Designing a minibinder against Polycomb complex protein BMI-1-A

The target is Polycomb complex protein BMI-1-A: MSLLKMPLQQLNPHIMCVLCAGYLVDATTIIECLHSFCRSCIVKYLQSSHHCPVCDAEVHKTKPLLHIRPDRPLQDIVNKLVPGLVYDETQSPPGIRRKDRKRRHCSHR

The starting binder is: MSDEIYVDLPDLIEVIILLAKLFDEAEEQLKKSKDKGDDEEAEKYLQKRMKIYSSIIKAMIKFLLNNFLNKQ

Every structure and binding change described here is computed by a model, not measured.

Problem: Is L9→F + K62→L in the starting binder expected to enhance or reduce affinity?

Solution: It is expected to reduce it, so the parent sequence, the best design so far, stands. Both substitutions add hydrophobic surface, one in each helix. Neither design can be placed reliably on the target, so contacts cannot explain the result.

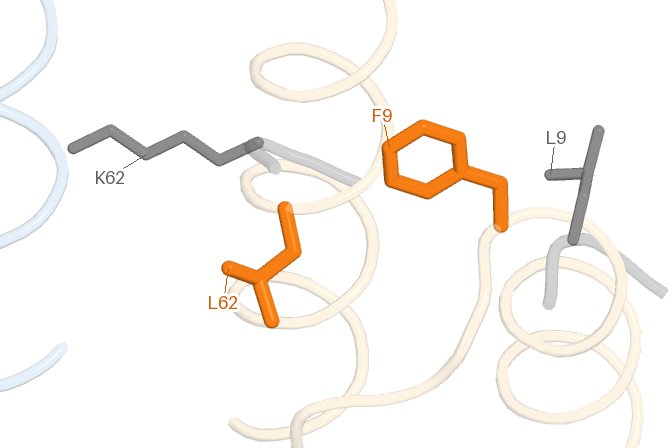
L9→F + K62→L, with the old binder overlaid on the new pose, old side chains gray and new ones orange; target residues, blue elsewhere, are too distant to draw. Only one of the repeated predictions is pictured each time, with dashes for its possible hydrogen bonds; the description keeps to bonds found in a majority of the models.

Problem: What consequence does K36→E + I56→F have for binding?

Solution: Predicted binding becomes stronger, and both substitutions enter the parent sequence. The binder now adopts a defined pose, with F56 in helix 2 resting against the target's H14, I15, I77 and L81. E36 in helix 1 makes no lasting contact. An aromatic ring filling this largely hydrophobic patch is the likelier cause, though the two changes are not tested separately.

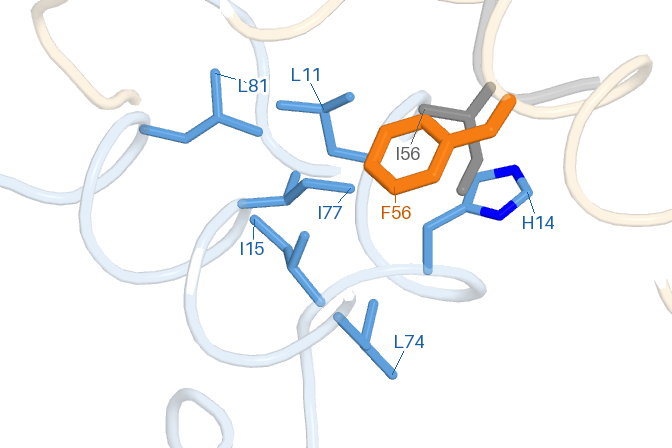
I56→F among target residues L11, H14, I15, L74, I77 and L81.

Problem: Is E4→P + Y6→V tolerated without loss of affinity?

Solution: Yes, predicted affinity is about unchanged, and the parent sequence stays. Proline at loop position 4 still touches the target's K5 and M6 but gives up the salt bridge to K5. Valine in the strand meets that lysine as tyrosine did. A backbone hydrogen bond to target L8 and some packing on target M6 also go, at no evident net cost.

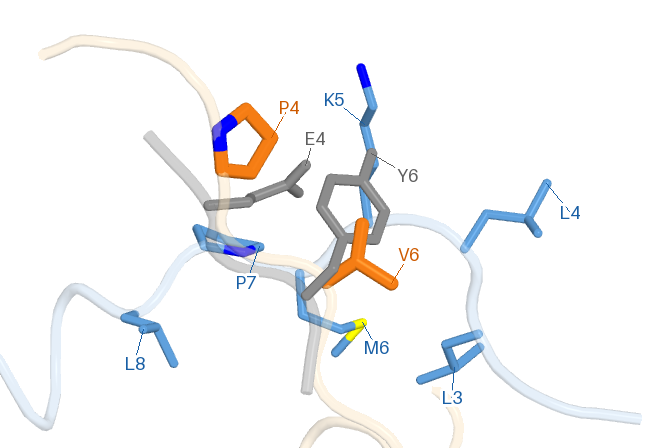
E4→P + Y6→V beside target residues L3 through L8.

Problem: Would you keep the E4→I + L18→T variant or drop it?

Solution: Either way, since modelled binding hardly shifts; it is not carried forward. Isoleucine touches target K5 without a salt bridge, again suggesting that this charge pair is dispensable. In helix 1, the smaller threonine still reaches target I77.

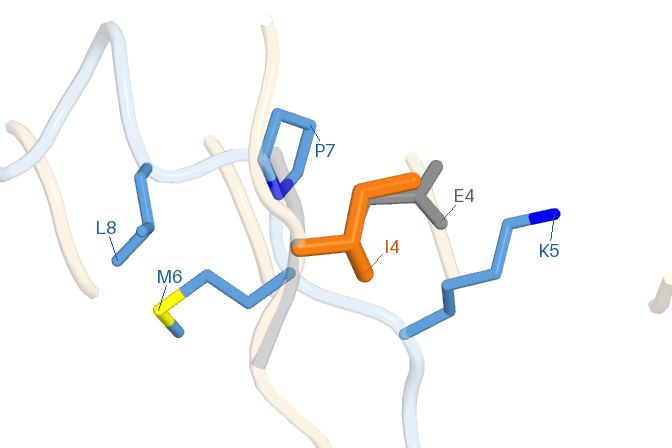
E4→I beside target K5, M6, P7 and L8.

Problem: In your view, does V15→E + Y45→E make the binder stick better?

Solution: No, predicted binding is far worse, with no dependable pose left, and the variant is dropped. V15 in helix 1 had nestled against the target's I77, K80 and L81, and Y45 in helix 2 against its I31 and L34. Burying carboxylates on these mostly nonpolar surfaces is probably costly, though either substitution could dominate.

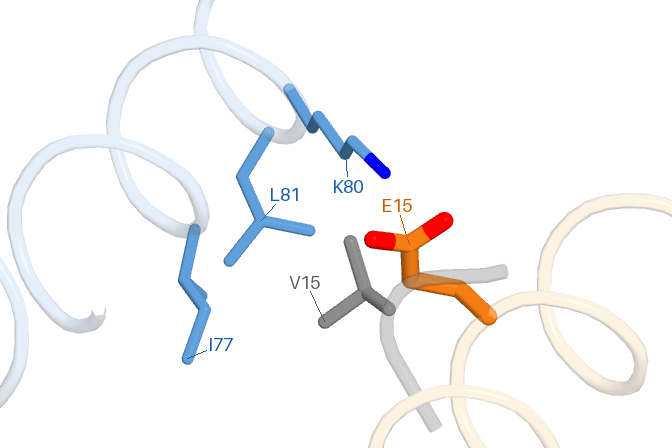
V15→E with target I77, K80 and L81.

Problem: Is E4→P + Y45→R expected to be affinity-enhancing or affinity-reducing?

Solution: It is expected to be neither, so the parent sequence remains. P4 again forgoes the salt bridge to target K5, and hydrogen bonds from binder D3 and K48 disappear. R45 trades tyrosine's packing on target I31 and L34 for a salt bridge with target E32, which may compensate. Position 45 apparently need not be aromatic.

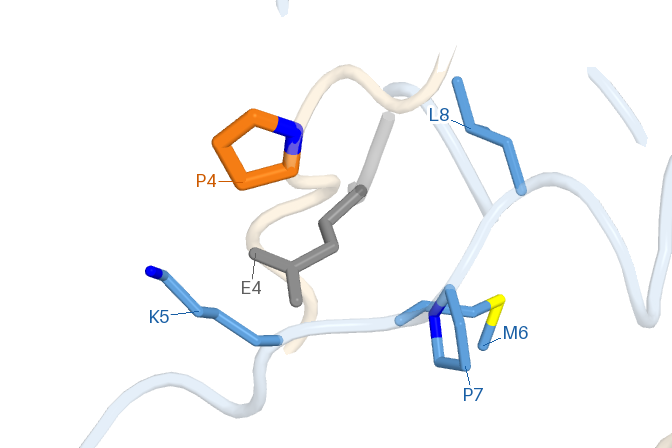
E4→P alongside target K5, M6, P7 and L8.

Problem: What does L9→F + E14→R do to binding?

Solution: Computed binding is essentially unchanged, and neither helix 1 substitution is kept. Where leucine only grazed the target's S2 and L4, F9 lies against both and forms a backbone hydrogen bond with S2. R14 loses glutamate's salt bridge to target K80. The gain and loss may cancel, or both may be small.

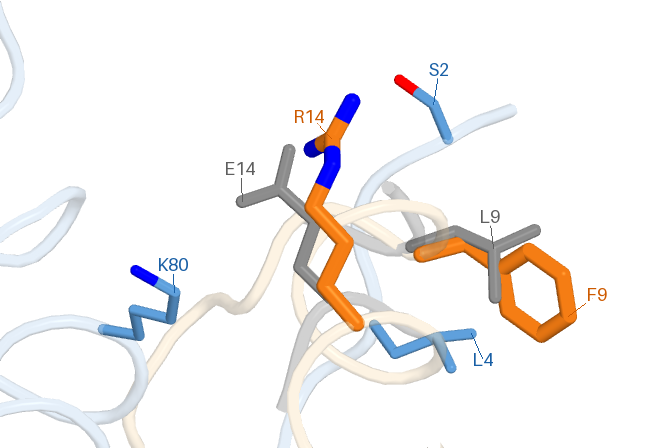
L9→F + E14→R with target S2, L4 and K80.

Problem: Is A59→T tolerated without loss of affinity?

Solution: Yes, and predicted affinity even improves, so T59 joins the parent sequence. Alanine at this helix 2 position scarcely reached target Q10. Threonine sits against the target's Q10 and H14 and hydrogen-bonds to the histidine. A small hydroxyl-bearing side chain seems to suit this polar spot, although some hydrophobic contacts also change elsewhere.

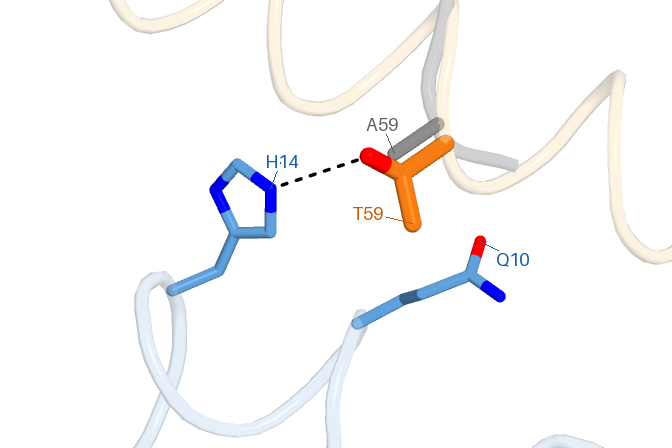
A59→T beside target Q10 and H14.

Problem: Would you keep or drop D3→N + S55→P?

Solution: Drop it; predicted binding suffers. N3 in the loop preserves the backbone hydrogen bond to target L8, and P55 brushes target H14 as serine did, while binder L12 leaves target L4. These contacts explain little. Proline, lacking an amide hydrogen, plausibly destabilizes helix 2.

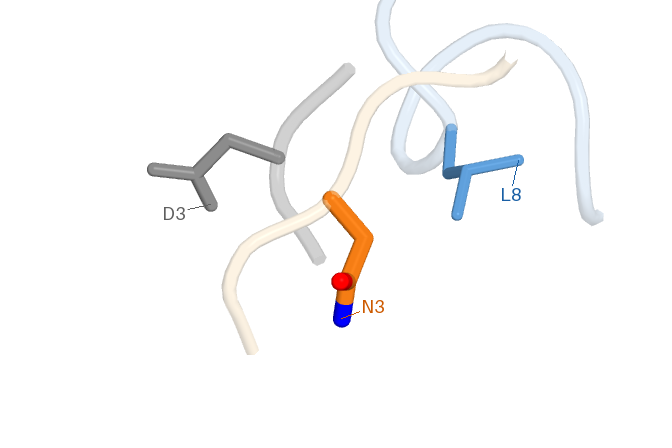
D3→N next to target L8.

Problem: Does F56→Q + N67→Y help the binder hold on to the target?

Solution: No, this helix 2 pair makes modelled binding worse and is discarded. Q56 retains target H14 but loses I77 and L81. Y67 stays against target L4, exchanging a hydrogen bond to the target's K5 backbone for one to its S2. Removing the ring from the hydrophobic patch is the likely problem, though Y67 may contribute.

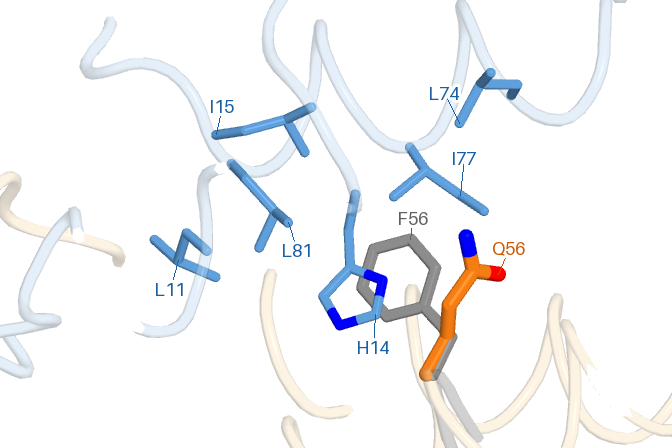
F56→Q among target L11, H14, I15, L74, I77 and L81.

Problem: Should S55→P + F63→M be expected to raise or lower affinity?

Solution: It is expected to lower it greatly, and the parent sequence stands. F63 in helix 2 had covered the target's M6, P7, Q10 and L11; methionine reaches only M6 and P7. Binder T59 also loses its packing and hydrogen bond with target H14. Reduced aromatic packing and a proline-strained helix may compound each other.

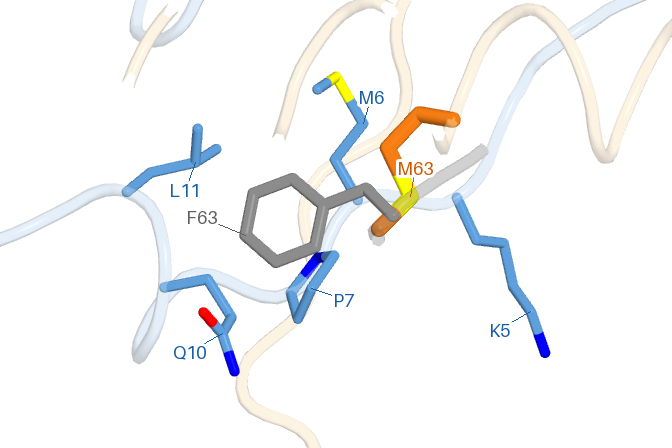
F63→M with target K5, M6, P7, Q10 and L11.

Problem: What consequence does E41→K have for binding?

Solution: Predicted binding becomes much weaker, so E41 stays. This helix 2 glutamate had no persistent target contact, whereas lysine forms a salt bridge with target E32. Elsewhere, binder L9 loses target L4 and binder M60 gains target M6. The contacts do not explain so large a drop; a new salt bridge is no guarantee of improvement.

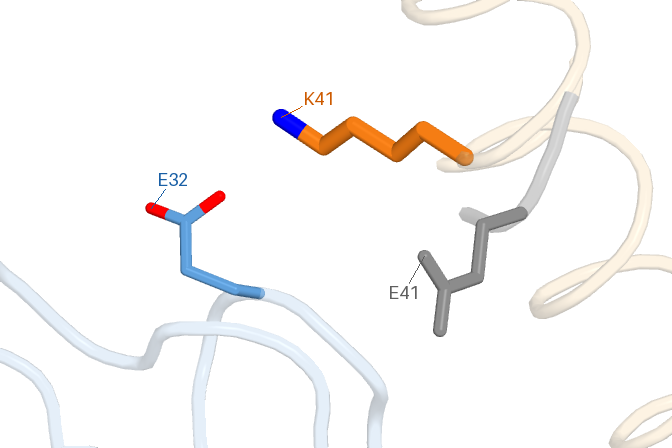
E41→K near target E32, with the old binder overlaid on the new pose.

Problem: Can the binder take M1→D without losing affinity?

Solution: Yes, computed affinity stays level, and the parent sequence is retained. Methionine in the terminal loop had leaned on target M16, while aspartate finds no stable partner. That contact apparently contributes little.

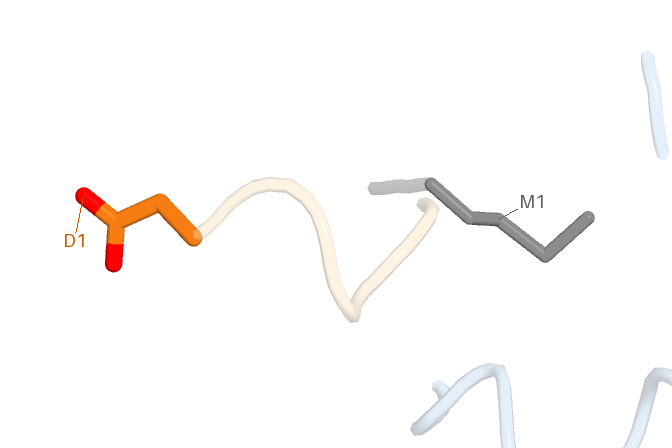
M1→D, with the old binder overlaid on the new pose and no target residue near enough to draw.

Problem: Would you keep the M1→Q + I5→G variant or drop it?

Solution: Keep it; predicted binding improves greatly, making this the parent sequence. Q1 leaves target M16 and only skims target Q9 and Y23. G5 gives up isoleucine's packing on the target's M6, L8 and L11, and its backbone hydrogen bond moves from M6 to L8. The pose shifts: binder V7 now pairs with the backbone of target M6 and touches target L8, while binder Y6 meets target P7. The binder's D3 hydrogen bond and E4 salt bridge are lost. Flexible glycine in the loop may let the adjoining strand pair in a better register, although neither substitution is tested alone.

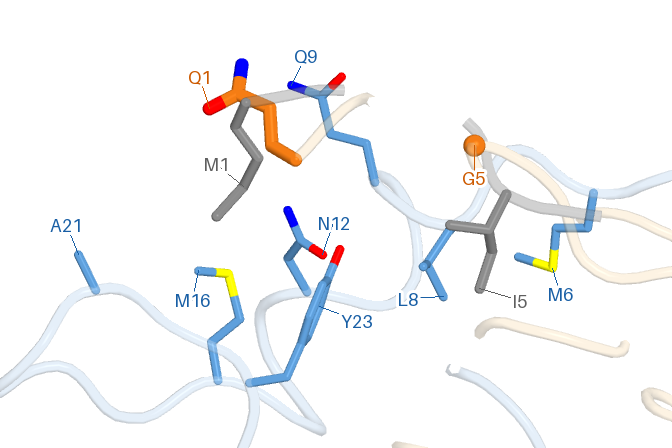
M1→Q + I5→G with target residues including M6, L8, Q9, M16 and Y23.

Problem: Would you say L12→P makes the binder stick better?

Solution: No, modelled binding is far worse, and L12 stays. Leucine had rested on target M6, whereas proline meets target L4. Despite some new contacts nearby, the binder's Y6, V7 and V15 lose the target's P7, L81 and I77, respectively. Proline probably distorts helix 1 and displaces the neighboring strand.

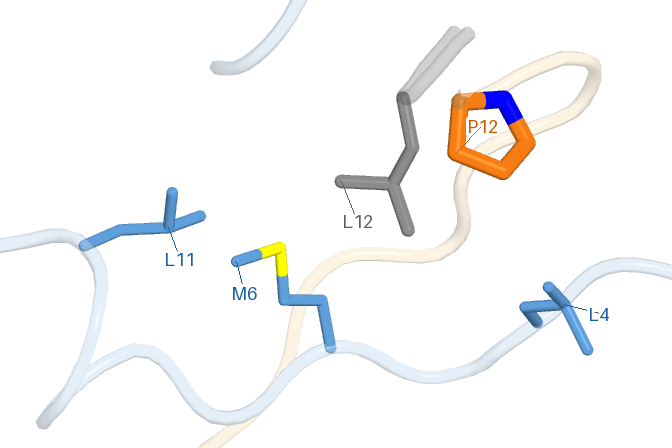
L12→P with target L4, M6 and L11.

Problem: Is I57→M expected to enhance or reduce affinity?

Solution: It is expected to do neither and is not adopted. Neither side chain at this helix 2 position engages the target consistently, which may be why the hydrophobic swap matters little, even though binder L18 loses touch with target K80.

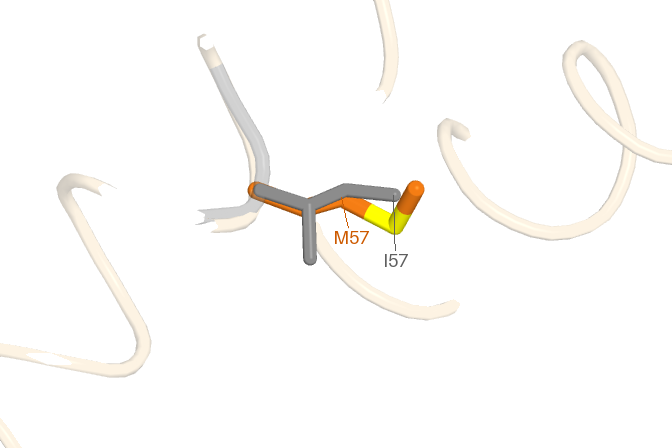
I57→M, with no target residue close enough to show.

Problem: How does L64→I affect binding?

Solution: Predicted binding is about the same, so the parent sequence holds. Isoleucine in helix 2 settles against target L4, which leucine only grazed, and binder F63 picks up target Q10. This extra packing seems too modest to matter.

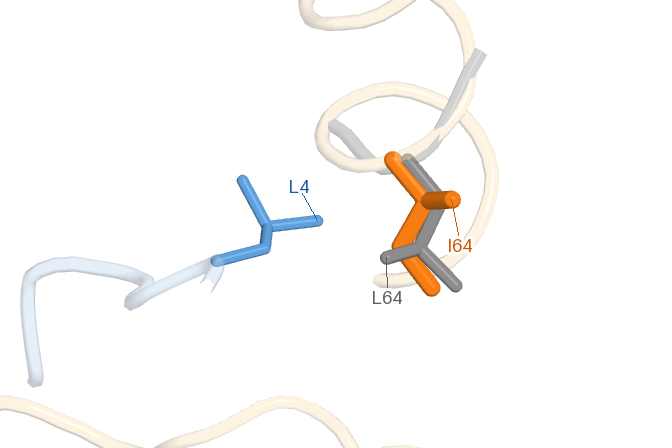
L64→I beside target L4.

The best design, predicted to bind far better than the start, carries M1→Q + I5→G + K36→E + I56→F + A59→T: QSDEGYVDLPDLIEVIILLAKLFDEAEEQLKKSKDEGDDEEAEKYLQKRMKIYSSFIKTMIKFLLNNFLNKQ

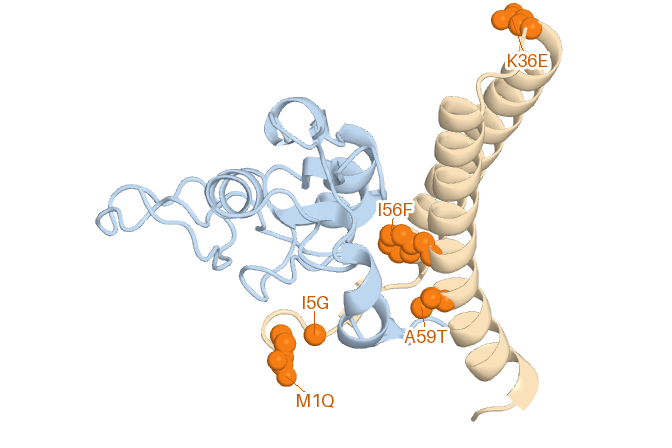
The final complex, with the target pale blue, the binder pale orange and side chains that differ from the start as orange spheres.

The predictions favor a binder whose G5, V7 and L9 form backbone hydrogen bonds with the target's L8, M6 and L4, with flexibility at position 5 possibly worth more than bulk. They also favor hydrophobic helix faces: aromatic F56 against target H14, I15, I77 and L81, aromatic F63 over target L4 through P7, and aliphatic L12 and V15 against target M6 and the helix bearing I77, respectively. At binder position 59 they prefer threonine, a small hydrogen-bonding partner for target H14. Binder position 45 appears to accept either tyrosine for packing or arginine for pairing with target E32, and the salt bridges from binder E4 and E14 seem optional.

The predictions disfavor proline at binder position 12 and lysine at 41. Judging from paired substitutions only, they also argue against proline at 55, negative charge at 15 or 45, and giving up the aromatic rings at 56 and 63.